Designing a minibinder against an AdoMet activation domain-containing protein

The target was an AdoMet activation domain-containing protein from unclassified Candidatus Epulonipiscium, possibly just one domain of it.

Target sequence: MSDIIKNSAIKKNKPNFFTDYSIVINKNKVFRSLDCHEDSPVYETMEEIYYELIEDIESMLDVTASYYIEDIKETYVIQELQDCEQIIYSTATIGSKISEKISKMFAGYEQMEAMILDAIATSIIMEIGNQLHSELYKYISETGLGAIVLAPGEHGADITYQTLIKNKMGDTNNVDVTESFLLEPIKSSSRIYGLKKGIPVARELHNCKKCQDKTCKWRQAVYVD

Starting binder sequence: MSRFFRRGISDDALIDFLLRLLKRILGPDEFEEIVRRIDDVDDLFEIFYTLRKNNSYQFIQSN

Backbone model:
């Protein structure tokens, strides 16, 4: 069997589900995304609200993380991936319940609480996306190939690639694409991996310290070489 | 007395915090245009609610 892979649970040409994730919340990352520092006059209040919210956080989540691996038989649909041998389509979501709660809190005069919960929700979906990437990194490392990673709508990647992802992933990943090429539920993510020889594969999906987009409004750390 | 005083925050401290965060999110050019329309903390929260609906879509998809 030339296609024996050390992780025998992973299959080509059908959906795979990543269920071995952990709900990980890093308070320091949440507070940095809010620009909330320990010397801020609002810090203690933000911290109190943060701990109130995380106490029940898992009841607000409906997580699905999945991916689809295929060999490329003929080029080309995605310009950035023309010379790749394999493509991996991936999505993750934490569901709609938390976003519905955030919207209700904004409407109900709990706006500080809603902003913090929104930051927590964003932190959770980013962390699950990173864990999904780590799962795929193991697969990619076993192929002997490197990877180009695209997120539709980021860093020049065409947002209409969301449609290609949806077409491959089908209905079982619990993520939809709007007419404006946005993901539903709101707290969802998508990526496309192009695998080819002769390039590296990053262990970490994104690191603001090493990201050269110094004007990124989502930057969470100062750039370092 | 504002509703935030019961949580131990003055309106001035909260407004300053939200303005700094808004400037970080928008960048200086957009911030200068929007800040002219802000009269109180409720205006700031309305702006964040609108930005959440728009930038949360972009931010989440760009994970």
């Amino acid at each position: 069997m030339s296609d024996i892979i050390k992780n025998s649970a992973i299959k080509k040409n059908k959906p795979n589900f990543f269920t071995d994730y952990s709900i990980v919340i890093n308070k320091n990352k949440v507070f940095r995304s809010l620009d909330c520092h320990e010397d801020s006059p609002v810090y203690e209040t933000m911290e109190e609200i943060y701990y109130e919210l995380i106490e029940d956080i898992e009841s607000m989540l409906d997580v699905t993380a999945s991916y689809y691996i295929e060999d490329i038989k003929e080029t080309y649909v995605i310009q950035e991936l023309q010379d790749c041998e394999q493509i991996i389509y991936s999505t993750a979501t934490i569901g709609s319940k938390i976003s519905e709660k955030i919207s209700k809190m904004f409407a109900g005069y709990e706006q500080m609480e809603a902003m913090i919960l929104d930051a927590i929700a964003t932190s959770i979906i980013m962390e699950i996306g990173n864990q999904l990437h780590s799962e795929l990194y193991k697969y990619i490392s076993e192929t002997g190939l490197g990877a180009i990673v695209l997120a539709p709508g980021e860093h020049g990647a065409d947002i209409t690639y969301q449609t290609l992802i949806k077409n491959k992933m089908g209905d079982t990943n619990n993520v939809d694409v709007t007419e404006s090429f946005l993901l539903e539920p709101i707290k969802s993510s998508s990526r496309i991996y192009g695998l080819k020889k002769g390039i590296p594969v990053a262990r970490e999906l994104h690191n603001c310290k090493k990201c050269q987009d110094k004007t990124c409004k989502w930057r969470q750390a100062v750039y370092v070489d | 007395m504002s509703r935030f005083f019961r949580r131990g925050i003055s309106d001035d401290a909260l407004i300053d915090f939200l303005l700094r965060l808004l400037k970080r999110i928008l960048g200086p050019d957009e911030f200068e245009e929007i800040v002219r329309r802000i009269d109180d903390v409720d205006d700031l929260f309305e702006i964040f609610y609108t930005l959440r609906k728009n930038n949360s879509y972009q931010f989440i998809q760009s994970n």

All structures and binding outcomes described here were computed predictions, not measurements.

Trial 1. The substitution K53Q replaced a lysine in binder helix 4 that had no steady contact with the target. Predicted binding was stronger, and this design became the parent. Q53 only grazed the target's S103 and I186, but the binder shifted, and its D42 gained a hydrogen bond to target Q111, its F45 packed against target F106, and its Q58 against target W218. The benefit may have come from this repositioning more than from the glutamine's own contacts.

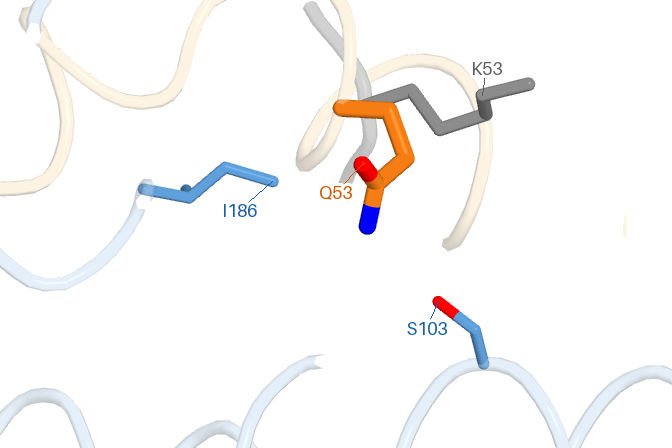
K53Q is shown with target S103 and I186, with the old side chain in gray, the new one in orange and target residues in blue. Only one of the repeated predictions is pictured each time, with dashes for its possible hydrogen bonds; only those that persist from model to model count as bonds in the text.

Trial 2. Also in helix 4, F48Y added a hydroxyl to a ring that lay against the target's F106 and M115. Computed binding went up, so the new parent carried both K53Q and F48Y. Y48 kept M115 but left F106. As the pose shifted, binder D42 gained packing on target Y109 and binder L18 drew away from target M115. The hydroxyl had no evident partner, and these contacts did not clearly explain the gain.

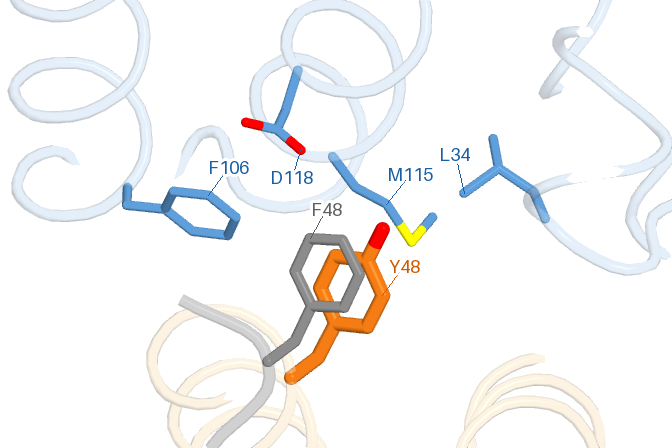
F48Y is shown with target L34, F106, M115 and D118.

Trial 3. L21F put an aromatic ring in binder helix 2, where leucine had packed against the target's L34. Predicted binding was much weaker, and the parent was kept. F21 still touched L34, but binder F17 no longer did, and binder R3 and R7 lost hydrogen bonds to target Q111 and T45. New contacts elsewhere did not compensate. The site probably depended on leucine's shape, with the rigid ring disturbing its neighbors.

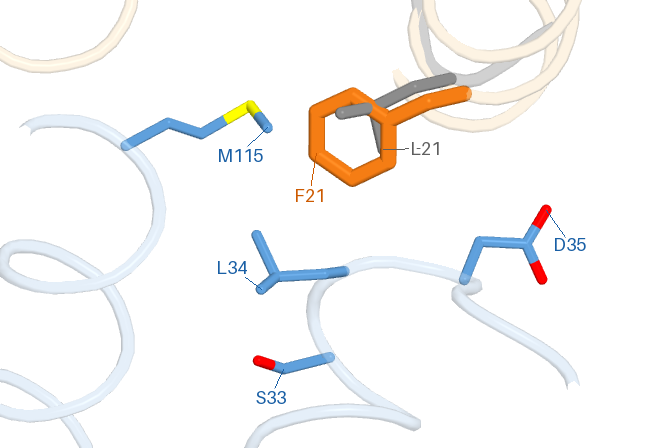
L21F is shown with target S33, L34, D35 and M115.

Trial 4. Binder F17, in helix 2, rested on a hydrophobic patch formed by the target's L34, C36, V42, M46 and M115. The substitution F17S was predicted to be harmful and was not carried forward. Serine reached only V42, and the pose shifted. A small polar side chain presumably left the patch poorly filled, a loss that new hydrogen bonds from binder Y48 and Q58 did not offset.

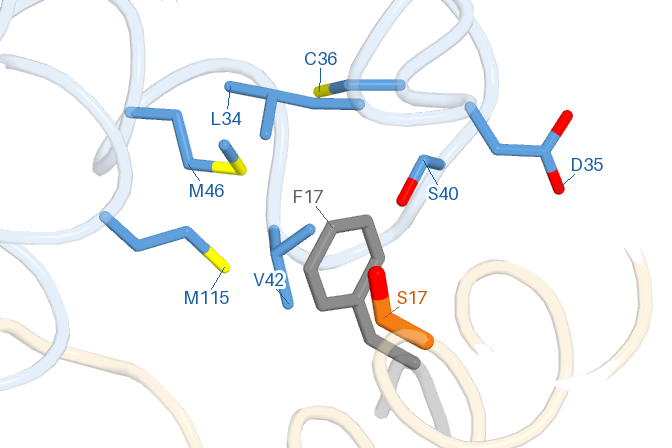
F17S is shown with target L34, D35, C36, S40, V42, M46 and M115.

Trial 5. S56D introduced a negative charge in helix 4, at a serine that packed against the target's I186. Computed binding stayed about level, leaving the parent in place. In a shifted pose, D56 kept I186 and formed a salt bridge with target K187, but it also sat near the negatively charged target D118. Attraction and repulsion may have canceled, a reminder that a new salt bridge must be judged along with the charges around it.

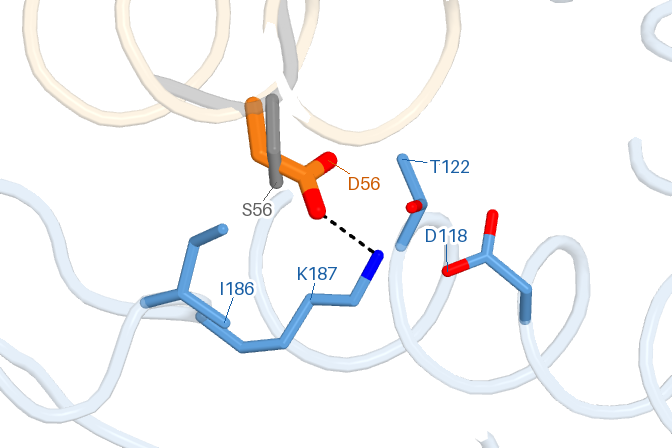
S56D is shown with target D118, T122, I186 and K187.

Trial 6. Binder Q58, in helix 4, lay against the target's W218, and Q58V exchanged it for a short hydrophobic side chain. The change was predicted to be harmless but no improvement, and it was not adopted. V58 merely brushed target E154, while binder R52 took up packing on W218 and binder S56 formed a hydrogen bond to target K187. These contacts may have made up for the one lost.

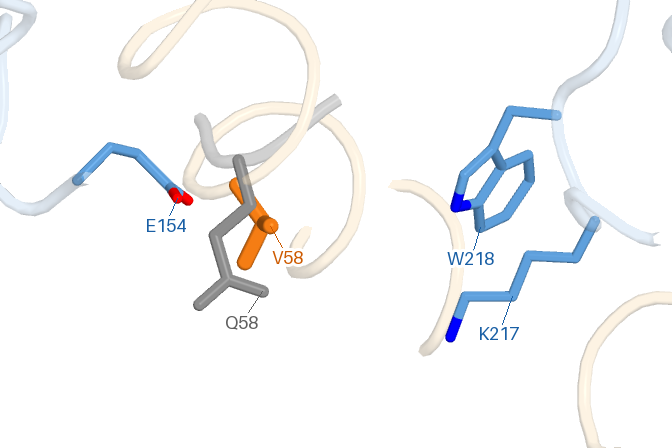
Q58V is shown with target E154, K217 and W218.

Trial 7. At the same position, Q58E replaced the glutamine resting on target W218 with an acid of similar shape. Predicted binding hardly moved, and the parent retained Q58. E58 made only glancing contact with target K217 and formed no salt bridge, while binder R52 again packed against W218. The tolerance of both valine and glutamate suggested that the interface depended little on this side chain.

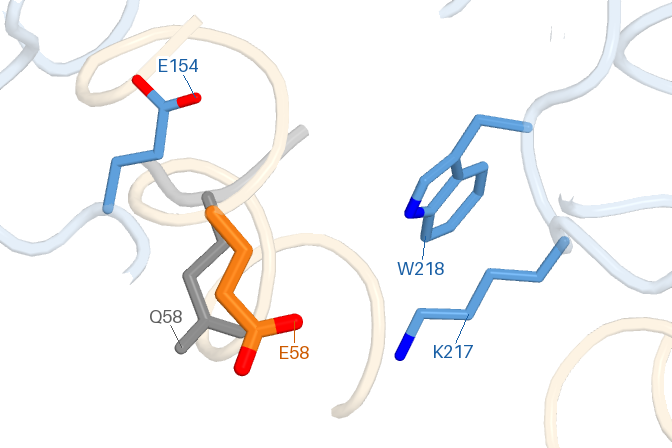
Q58E is shown with target E154, K217 and W218.

Trial 8. I9S altered the loop after binder helix 1, where isoleucine packed against the target's V42, T45 and M112. Computed binding went down, and the substitution was dropped. S9 formed a hydrogen bond to T45 but gave up the packing. Nearby, binder R3 traded target Y109 and Q111 for E52 and E113, and binder R7 lost its backbone hydrogen bond to target T45. The isoleucine probably both covered nonpolar surface and held the neighboring helix in position.

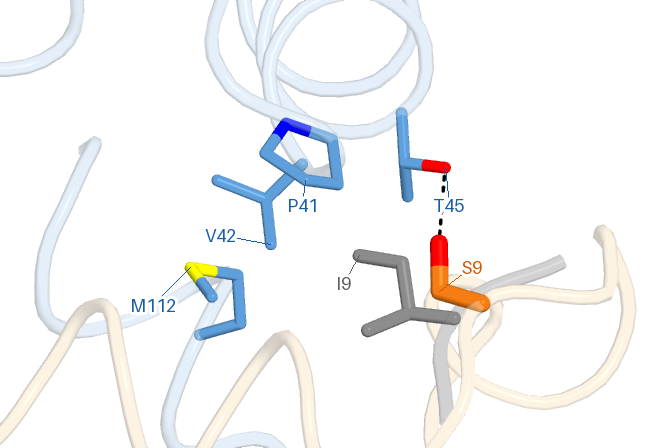
I9S is shown with target P41, V42, T45 and M112.

Trial 9. L21V shortened the binder leucine that contacted target L34. Predicted binding was weaker, so the parent stood. V21 touched both L34 and M115 of the target, but the binder shifted, separating its F4 from target M112 and its F17 from target C36, and breaking the salt bridge between its R24 and target D35. Valine branches close to the backbone and suits helices less well than leucine, which may have changed how helix 2 was seated.

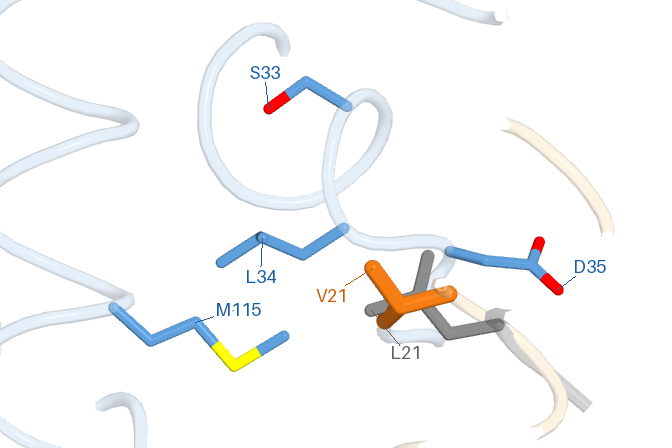
L21V is shown with target S33, L34, D35 and M115.

Trial 10. F17W enlarged the binder ring that sat on the target's L34, C36, V42, M46 and M115. This was predicted to be harmful, and phenylalanine stayed. W17 formed a hydrogen bond to the L34 backbone and packed against V42, M46, M112 and M115, but no longer against L34 or C36. Binder L14 also lost target M112, and binder D42 lost target Y109. Together with the serine result, this suggested a site sized for phenylalanine.

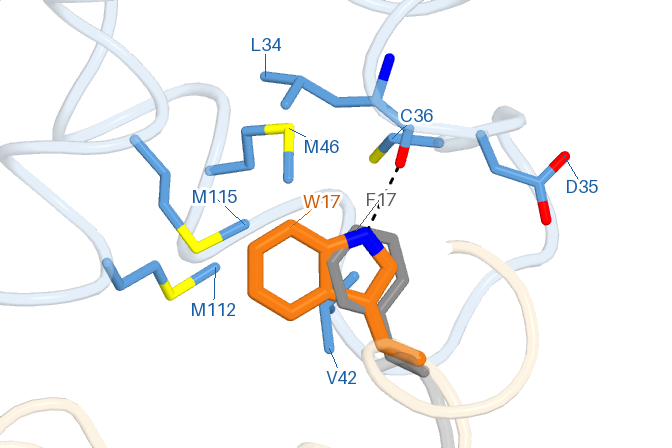
F17W is shown with target L34, D35, C36, V42, M46, M112 and M115.

Trial 11. In helix 2, L18I replaced a leucine that only skimmed the target's M115. Computed binding was essentially unchanged, and so the parent remained. I18 made equally faint contact, while binder R20 gained a hydrogen bond to the target D35 backbone and binder Y57 packed against target Q162. With so little direct contact, the position could apparently accept either isomer.

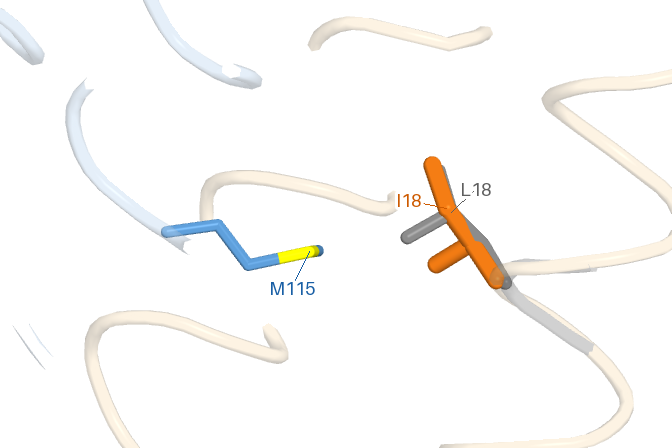
L18I is shown with target M115.

Trial 12. Binder R24, in helix 2, formed a salt bridge with target D35 and hydrogen bonds to the backbones of target R32 and R219. R24F left predicted binding about the same and was not kept. F24 retained only packing on D35. The pose shifted, with binder Y48 reaching target L34 and binder N55 reaching target L183, while binder R52 lost its bonds to target D118 and T122. The new packing may have compensated, and exposed polar bonds often contribute little because water competes for them.

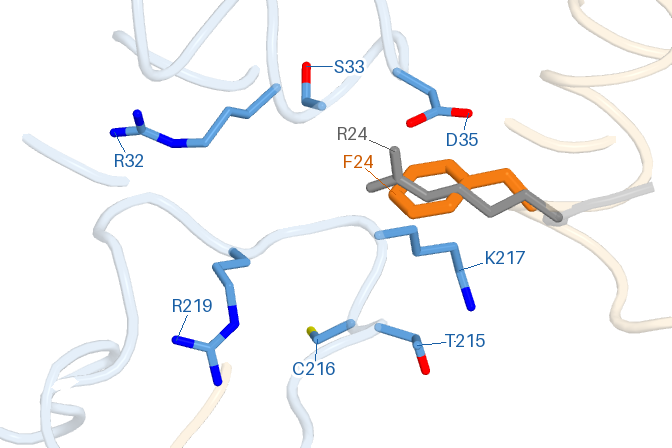
R24F is shown with target R32, S33, D35, T215, C216, K217 and R219.

Trial 13. L21I changed the branching, but not the size, of the binder side chain against target L34. Computed binding fell, and the parent kept its leucine. Like valine, I21 touched target L34 and M115 and shifted the pose, while binder Y57 and Q58 gained contacts with target W218 and L183. These contacts did not explain the decline. Since larger, smaller and equal-sized hydrophobic replacements all fared worse, leucine's particular shape seemed to matter.

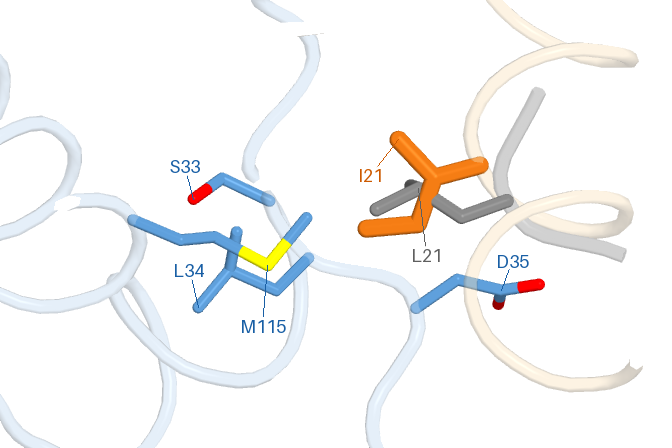
L21I is shown with target S33, L34, D35 and M115.

Trial 14. Q53R restored a positive charge to helix 4, at a glutamine that packed against target I186 in the parent. The substitution was predicted to be neutral, and Q53 was retained. R53 packed against I186 too, and binder I25 gained contact with target W218. Arginine's tolerance here suggested that the earlier benefit of replacing lysine was not simply a matter of removing charge.

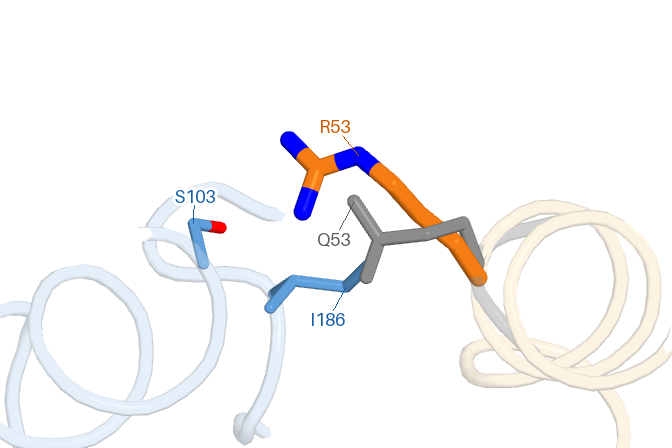
Q53R is shown with target S103 and I186.

Trial 15. F45V removed a ring in binder helix 4 that lay across the target's Q111, M112 and M115. Predicted binding was weaker, and the design was set aside. V45 touched target F106 and Q111 but neither methionine. The pose shifted, binder R3 left target Y109 and Q111, and binder R7 lost its backbone hydrogen bond to target T45. Valine was probably too short to cover the methionines, whose flexible side chains pack well against aromatic rings.

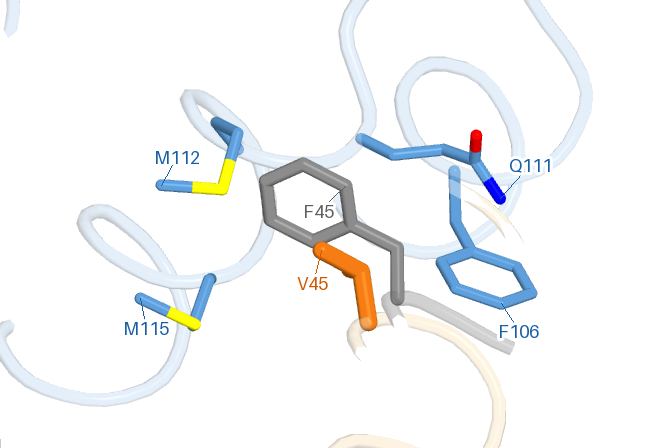
F45V is shown with target F106, Q111, M112 and M115.

Trial 16. Binder R7, in helix 1, formed salt bridges with the target's E52 and E113, packed against its T45 and I49, and made a backbone hydrogen bond to its T45. With R7Y, computed binding went down, and the parent was kept. Y7 instead packed against target M112 and formed a hydrogen bond to its backbone, while binder F4 and L14 lost M112 in the shifted pose. A neutral ring could not pair with the glutamates and may have displaced those neighbors.

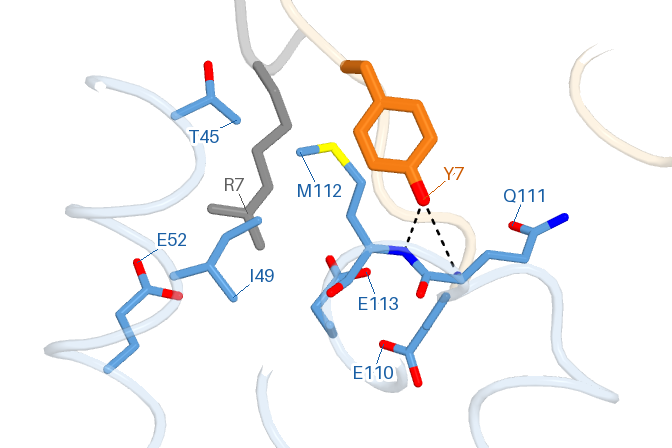
R7Y is shown with target T45, I49, E52, E110, Q111, M112 and E113.

The best design overall came from trial 2 and carried K53Q and F48Y. Its predicted binding was stronger than that of the starting binder, and its interface was modelled with confidence.

Final binder sequence: MSRFFRRGISDDALIDFLLRLLKRILGPDEFEEIVRRIDDVDDLFEIYYTLRQNNSYQFIQSN

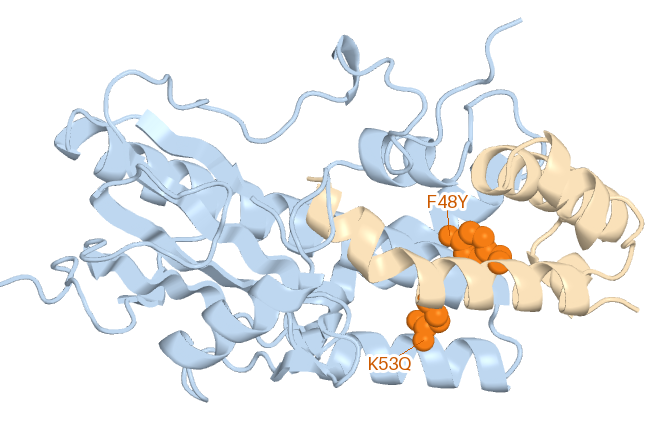
The final complex is shown with the target in pale blue, the binder in pale orange and the side chains that differ from the start as orange spheres.

For this target, the predictions favored closely fitted hydrophobic side chains over its L34, V42, M46, M112 and M115. On the binder, that meant isoleucine at 9, phenylalanine at 17 and 45, and leucine at 21. They also favored arginine at binder position 7, facing target E52 and E113, along with tyrosine at 48 and glutamine or arginine at 53. Binder positions 18, 24, 56 and 58 tolerated the replacements tried. The changes to avoid, by these predictions, were shrinking residues 9, 17 or 45, enlarging 17, replacing R7 with tyrosine, and exchanging L21 for valine, isoleucine or, above all, phenylalanine.